# Nanobody variants against a lichenan-specific PTS enzyme IIB

The target is the bacterial phosphotransferase system (PTS) lichenan-specific enzyme IIB component.

Target sequence: MKILLVCAGGMSTSLVMKKIRAAFGEDEADWSVNADSVENLEQIIDDYDVVLLGPQIGYKKNQLLEMAKEKNKPLDVINSMDYGMGNGINILKQIKKMINK

Starting nanobody, numbered sequentially along the chain: QVQLQESGGGLVQAGGSLRLSCAASGNTDSINAVGWYRQAPGKERELVASINSYGDTNYADSVKGRFTISRDNAKNTVYLQMNSLKPEDTAVYYCAALTLTDVDGGGGLYHSYLYWGQGTQVTVSS

Co-folded model of the target and the binder:
């Protein structure tokens, strides 16, 4: 699985990515997490399996979701409280729900 | 510079209901989300429910279907309606608010901070 984190400027997610990677176990051994800005999303979304929006751009969810559905890419906003706490385990659970139904 | 005040805790019999309130004051425009956490004796604090400024909600699996989080923007207050309470729900319940502040004039760097209330005890008797 290739996970994309999207934020407004592409700069403030490094701790959250570290926490998500630290939550990976044997089942996620070949999984990856990358970050990019919302301006690049349409160009790069095809390279990823699942997209998470940072809470600071949560207002864009509905418009971006329509594009993501056309490309068959799950897209949602990271739970803001888990983002603020750096709770990588809960964020990984959210990702698994998004890809498993 | 956000203050949170919880209320509504107490003692209730199993199967009963309680409604918790979290009133926010101060720089409330910076609040992106509010969550309810709980901590039972000897356990880690866990997120129970959250609601963001766009109305998206999330629940822990253990409370899904029984608890409902809601917001009254005019009062800067978030509620947790707790139905079908079980003894396992006994804990101190904390309100927390996530604030996001743009620190570089639109360059995408945000300062985030969690503010906590004092906690309110919920005790569910069997």

All structures and binding outcomes here are predictions from a modelled interface, not measurements.

## L98F

With L98F in CDR3, the nanobody is predicted to bind better than the starting design. The leucine rests against target S80, whereas the phenylalanine keeps that contact and also reaches P55, M81, Y83 and G84. The broad, flat ring probably fills space that leucine leaves open between the target's P55 loop and the helical stretch beginning at S80. This variant becomes the working design.

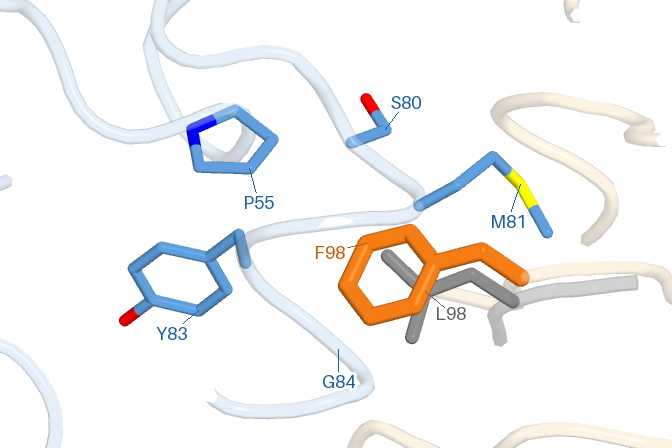
L98F beside target P55, S80, M81, Y83 and G84, with the old side chain in gray, the new one in orange and target residues in blue. Dashes in these pictures mark polar contacts in a single prediction; the text goes by what most predictions agree on, which may be fewer bonds.

## Y54F + V103P + G107S

The variant Y54F + V103P + G107S ranks far lower than the working design. Before the edits, Y54 in CDR2 lies against target G58 and Y59 and hydrogen-bonds to the Y59 backbone, while V103 and G107 in CDR3 make no lasting contact. Afterwards, the nanobody cannot be placed reliably on the target. Losing the tyrosine hydroxyl may contribute, as may restricting CDR3 by adding a proline and removing a glycine, but this variant cannot separate the effects. None of the edits is kept.

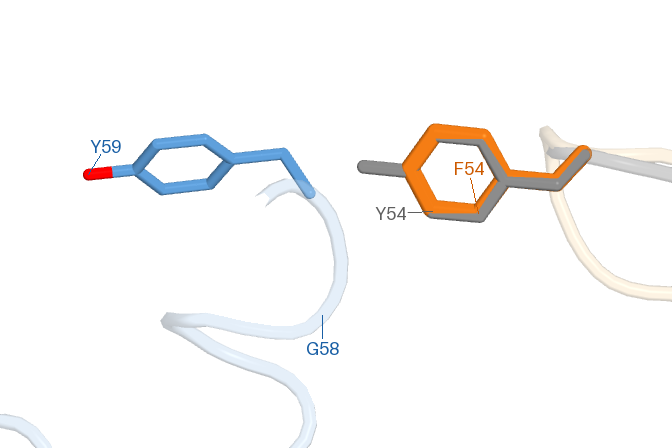
The Y54F edit with target G58 and Y59.

## Y110R

Y110R in CDR3 leaves the modelled interaction essentially unchanged. Both tyrosine and arginine lie against target Q56. Arginine's long chain and flat guanidinium group can plausibly stand in for the ring, and its charge brings no evident benefit. The working design retains Y110.

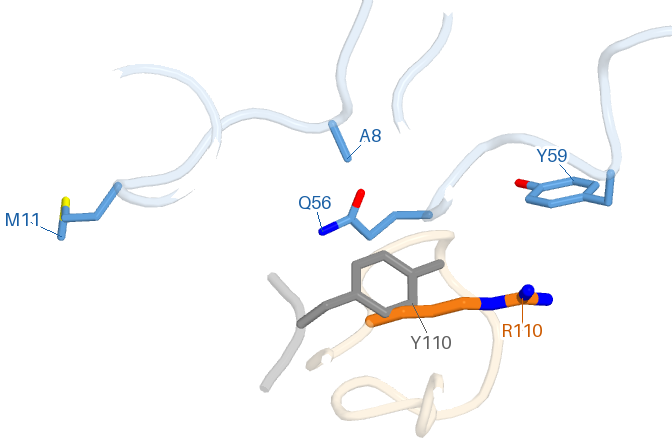
Y110R with target A8, M11, Q56 and Y59.

## L114A

The modelled interaction gets much weaker with L114A. In the working design, this CDR3 leucine covers target G84 and M85, and with alanine no dependable binding arrangement emerges. Glycine leaves the helix surface open and methionine is nonpolar, so the patch suits a sizeable hydrophobic side chain. A methyl group is probably too short to reach it, and L114 stays.

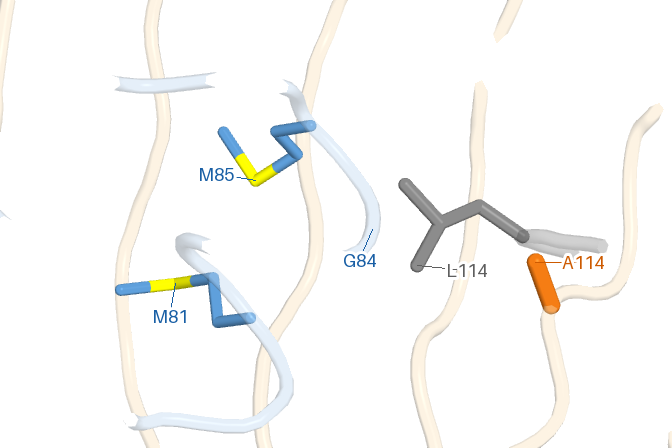
L114A with target M81, G84 and M85.

## S50F

The CDR2 variant S50F is predicted to bind far worse. The serine forms a hydrogen bond with target N79, while the phenylalanine variant has no well-defined position on the target. The ring cannot make that bond and may also be too bulky for a site that accommodates serine. The edit is dropped.

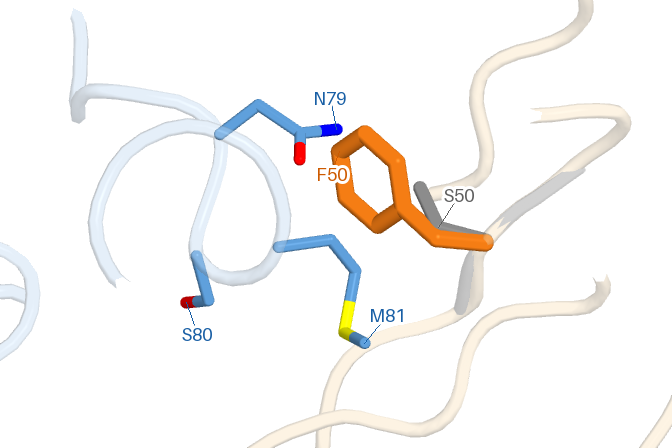
S50F laid onto the earlier design's pose, with target N79, S80 and M81.

## L114G

L114G ranks far below the working design. Glycine removes the whole CDR3 side chain that meets target G84 and M85, and the geometry of the complex becomes uncertain. Extra backbone flexibility could play a part, but alanine fares similarly, so the simpler inference is that both edits remove needed nonpolar bulk. Leucine is retained.

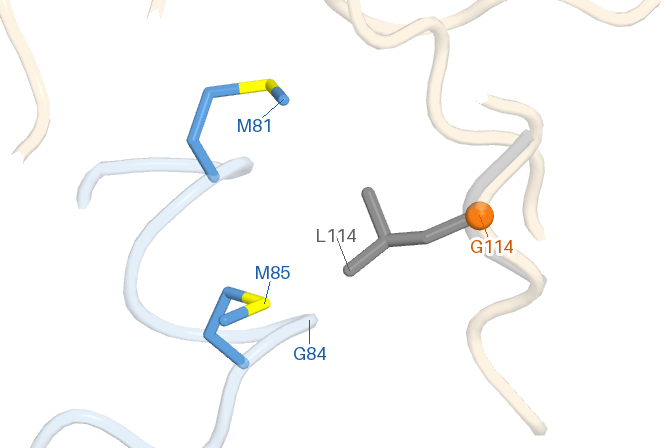
L114G superimposed on the earlier design's pose, with target M81, G84 and M85.

## Y54F

On its own, Y54F is predicted to bind worse. The CDR2 ring still lies against target G58 and Y59, but the hydrogen bond to the Y59 backbone disappears. Because the side chains differ only by a hydroxyl, that bond is the likely cost. The drop is smaller than for Y54F + V103P + G107S, suggesting that one or both CDR3 edits add to the loss there. Y54 stays.

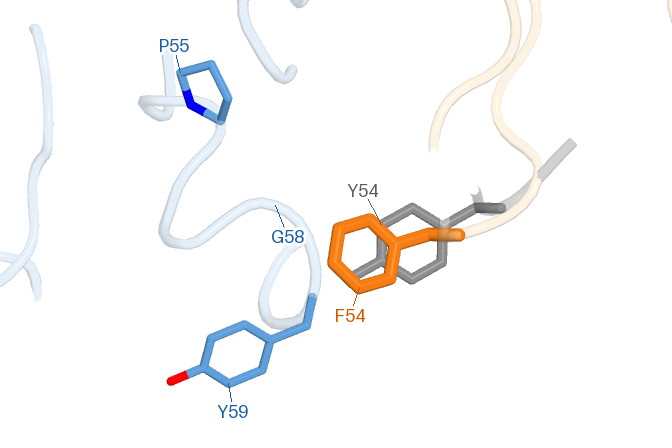
Y54F with target P55, G58 and Y59.

## L100E

L100E in CDR3 makes the modelled interaction much weaker. The leucine sits against target P55 and Q56, and the glutamate variant yields no trustworthy placement. Neither target residue offers a positive charge, so a carboxylate here would probably give up water with little compensation while also removing a hydrophobic contact. The edit is not carried forward.

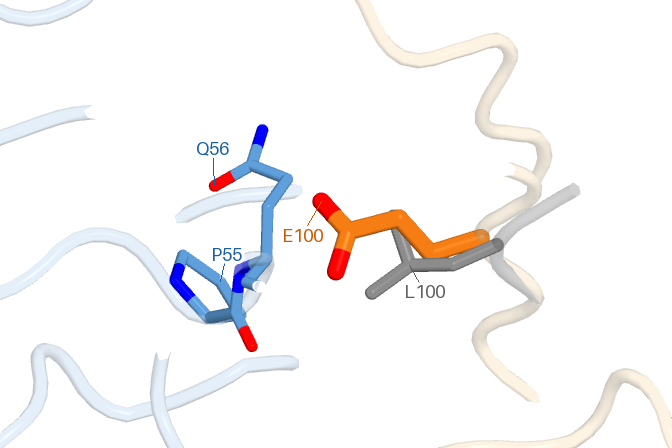
L100E laid onto the earlier design's pose, with target P55 and Q56.

## N32Y

With N32Y in CDR1, the nanobody ranks lower. The asparagine hydrogen-bonds to target S80, whereas the tyrosine loses that bond and only grazes target Q56. Tyrosine can form hydrogen bonds too, but its hydroxyl lies much farther from the backbone and presumably cannot take the amide's place. N32 is kept.

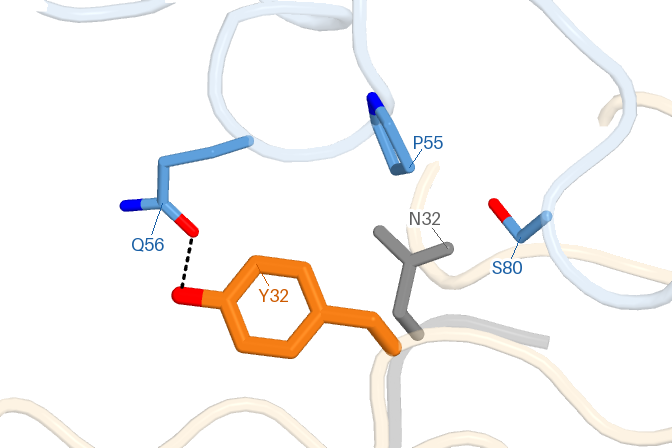
N32Y with target P55, Q56 and S80.

## Y113S

With Y113S in CDR3, the modelled interaction gets stronger. Neither tyrosine nor serine touches the target consistently, so the contacts do not explain the gain. An indirect effect on the loop, perhaps on the neighbouring binder residue L114, is possible. Y113S joins L98F in the working design.

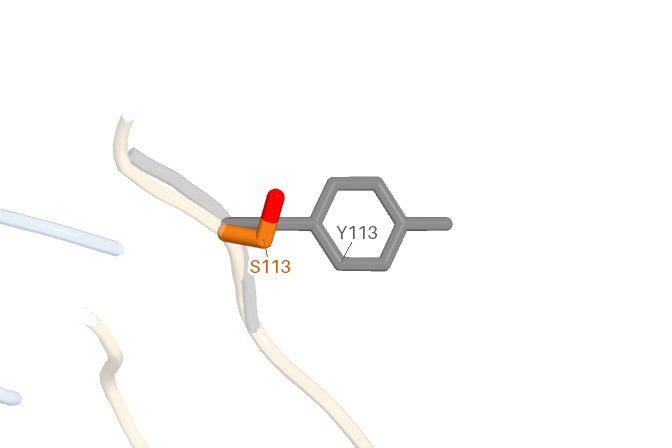
Y113S, with no target residue close enough to be drawn.

## Y110K + H111K + S112P

The CDR3 variant Y110K + H111K + S112P is predicted to bind better. The lysine at 110 only brushes target Q56, where the tyrosine makes fuller contact, and position 111 has no persistent partner before or after. P112 keeps the serine's light touch on target S12 and adds another on Q56.

These small changes do not readily account for the result. Proline may steady a useful loop shape, and the lysines make the loop more positive, but no single edit can be credited. All three enter the working design.

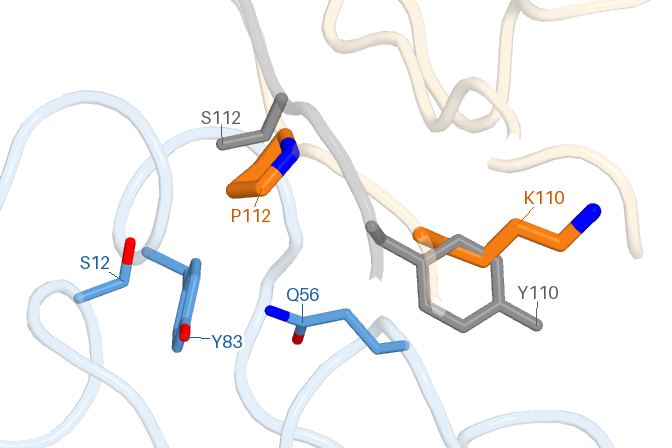
Y110K and S112P with target S12, Q56 and Y83.

## V34M + S50Q + F98L

Combining V34M + S50Q + F98L gives a variant that ranks far lower. In the working design, V34 in CDR1 skims target M81, S50 bonds to target N79, and F98 spans target P55, S80, M81, Y83 and G84. The edited nanobody has no reliable docked position. F98L reverses an earlier gain and is a plausible contributor, though the longer side chains at 34 and 50 may also disturb the fit. The working design is unchanged.

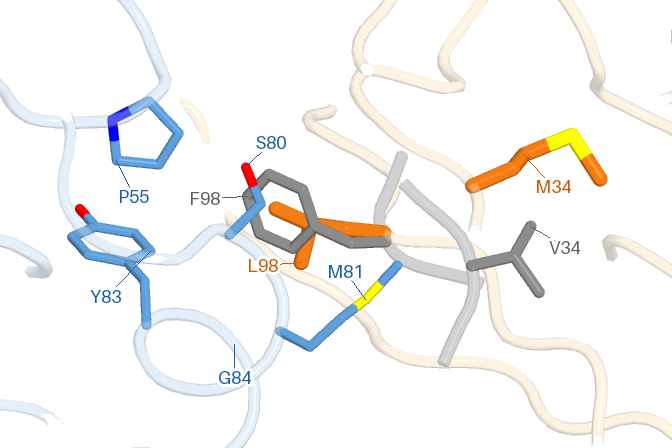
F98L and V34M with target P55, S80, M81, Y83 and G84.

## A33P

The CDR1 variant A33P is predicted to bind much worse. The alanine makes only glancing contact with target S80 and M81, yet with proline the model no longer settles on a clear complex. Such light contacts seem insufficient to explain the loss. Proline restricts the backbone and removes its amide hydrogen, which could distort the segment carrying binder N32. Alanine remains.

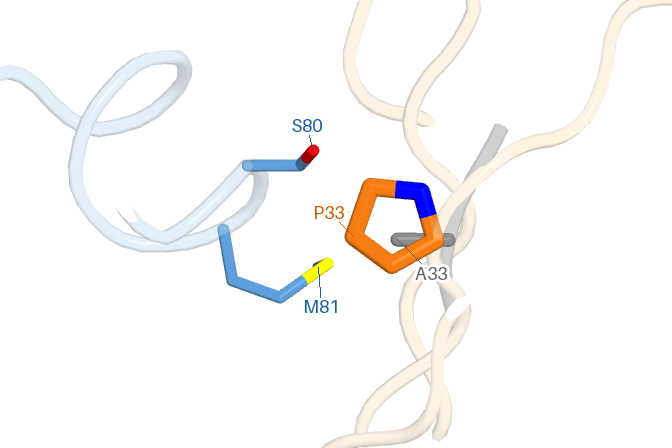
A33P superimposed on the earlier design's pose, with target S80 and M81.

## D56E

D56E in CDR2 ranks about level with the working design. The aspartate has no regular partner on the target, while the longer glutamate forms a salt bridge with target K61. Salt bridges often yield little net gain when both charges are already well solvated, which may be the case here. The edit is not adopted.

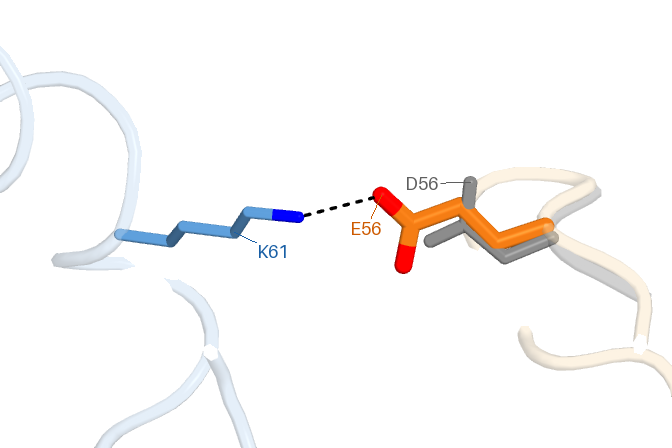
D56E with target K61.

## L109V

Predicted binding is about the same with L109V in CDR3. The leucine's faint contact with target A8 is lost with the shorter valine, and elsewhere binder framework residue D61 gains a salt bridge with target K97. Either both changes matter little or they offset each other. The working design keeps L109.

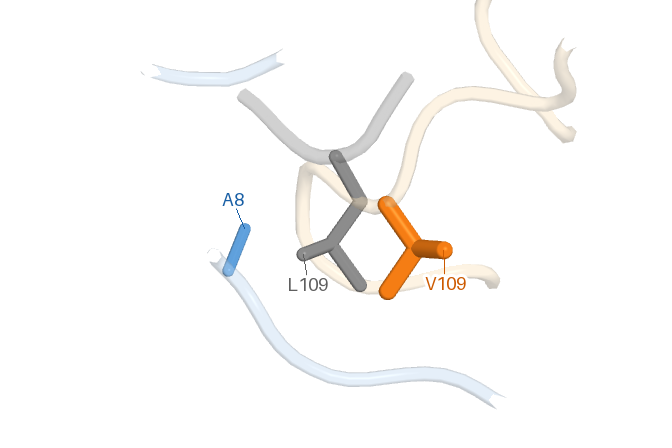
L109V with target A8.

## V34W + F98T + L114S

The modelled interaction becomes far weaker with V34W + F98T + L114S. Despite its size, the tryptophan in CDR1 only skims target M81, as valine does. In CDR3, T98 meets target M81, G84 and M85 but lacks the phenylalanine's reach to P55, S80 and Y83, while S114 keeps target M85 and loses G84.

The interface also shifts elsewhere. Binder A33 settles against target S80 and M81, and binder P112 against target G84, but binder N32 loses its hydrogen bond to target S80 and framework Y37 loses contact with target M85. Small polar residues at 98 and 114 probably cover this surface poorly, although each edit's share is unknown. None is kept.

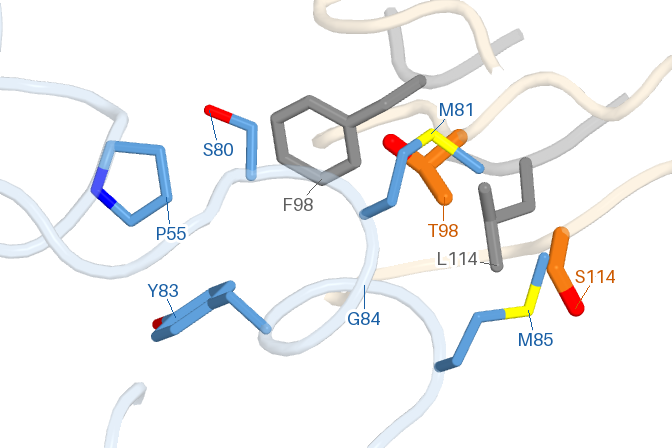
F98T and L114S with target P55, S80, M81, Y83, G84 and M85.

## N32L

N32L in CDR1 is predicted to bind worse. The leucine rests against target P55 but cannot make the asparagine's hydrogen bond to target S80. Leucine is close to asparagine in size and tyrosine is much larger, yet both rank lower, which points to the missing bond more than to bulk. N32 stays.

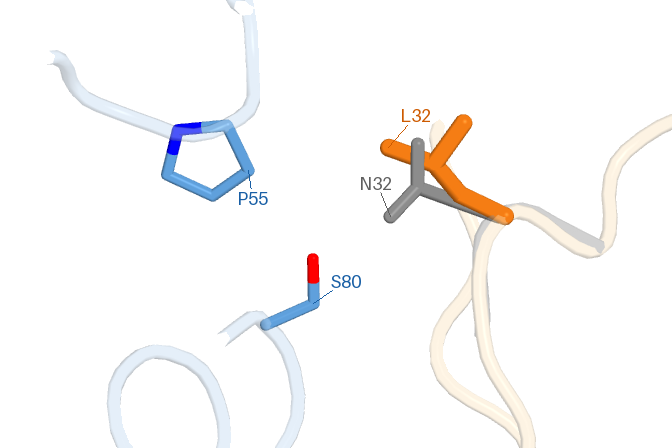
N32L with target P55 and S80.

## L109T

The ranking hardly moves with L109T in CDR3. Threonine, like valine, gives up the leucine's marginal contact with target A8. Since a polar and a nonpolar replacement are both tolerated, that contact probably contributes little. The edit is not carried forward.

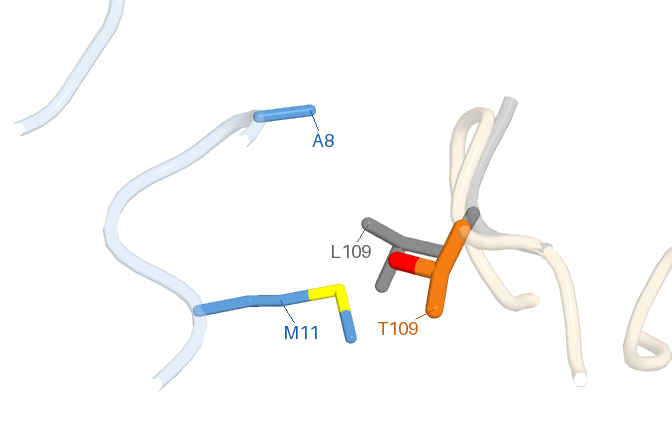
L109T with target A8 and M11.

## L98F + Y110K + H111K + S112P + Y113S

The best design overall carries these five edits, all in CDR3: QVQLQESGGGLVQAGGSLRLSCAASGNTDSINAVGWYRQAPGKERELVASINSYGDTNYADSVKGRFTISRDNAKNTVYLQMNSLKPEDTAVYYCAAFTLTDVDGGGGLKKPSLYWGQGTQVTVSS

It is predicted to bind far better than the starting nanobody, and its interface is modelled with moderate confidence.

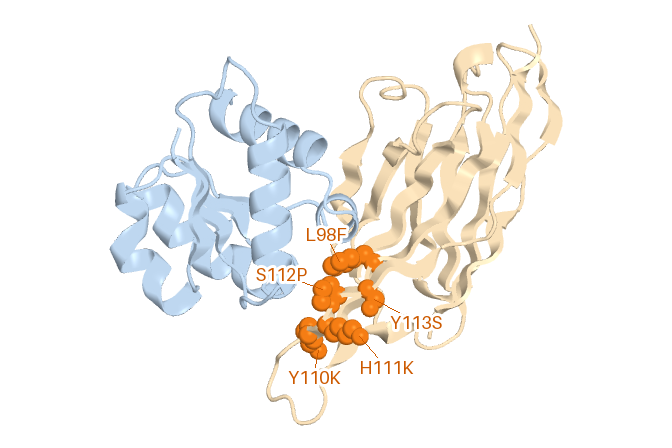
The whole final complex, with the target in pale blue, the binder in pale orange and side chains that differ from the start as orange spheres.

## What this target wants from a binder

The predictions favor broad nonpolar coverage of the target's helical S80 to M85 stretch and the nearby P55 and Q56 loop. An aromatic ring at binder position 98 bridges the two, with L114 against target G84 and M85 and L100 against target Q56. The binder's framework residues Y37, L47 and W116 complete the cover over target M81 and M85, though no variant tests them.

Around this core, the models prefer compact hydrogen-bonding side chains: binder N32 for target S80 and binder S50 for target N79. Tyrosine is preferred to phenylalanine at binder position 54 where tested, although it is not among the main contacts of the final model. Binder positions 109 to 113 are more permissive, and the gains from K110, K111 and P112 as a group and from S113 may be indirect.

The predictions disfavor shrinking binder L114, placing an acidic residue at 100, a bulky ring at 50 or a proline at 33, and trading the N32 hydrogen bond for nonpolar contact. New salt bridges to target K61 or K97 come with no clear gain, so the predictions put hydrophobic fit and the neighbouring hydrogen bonds first.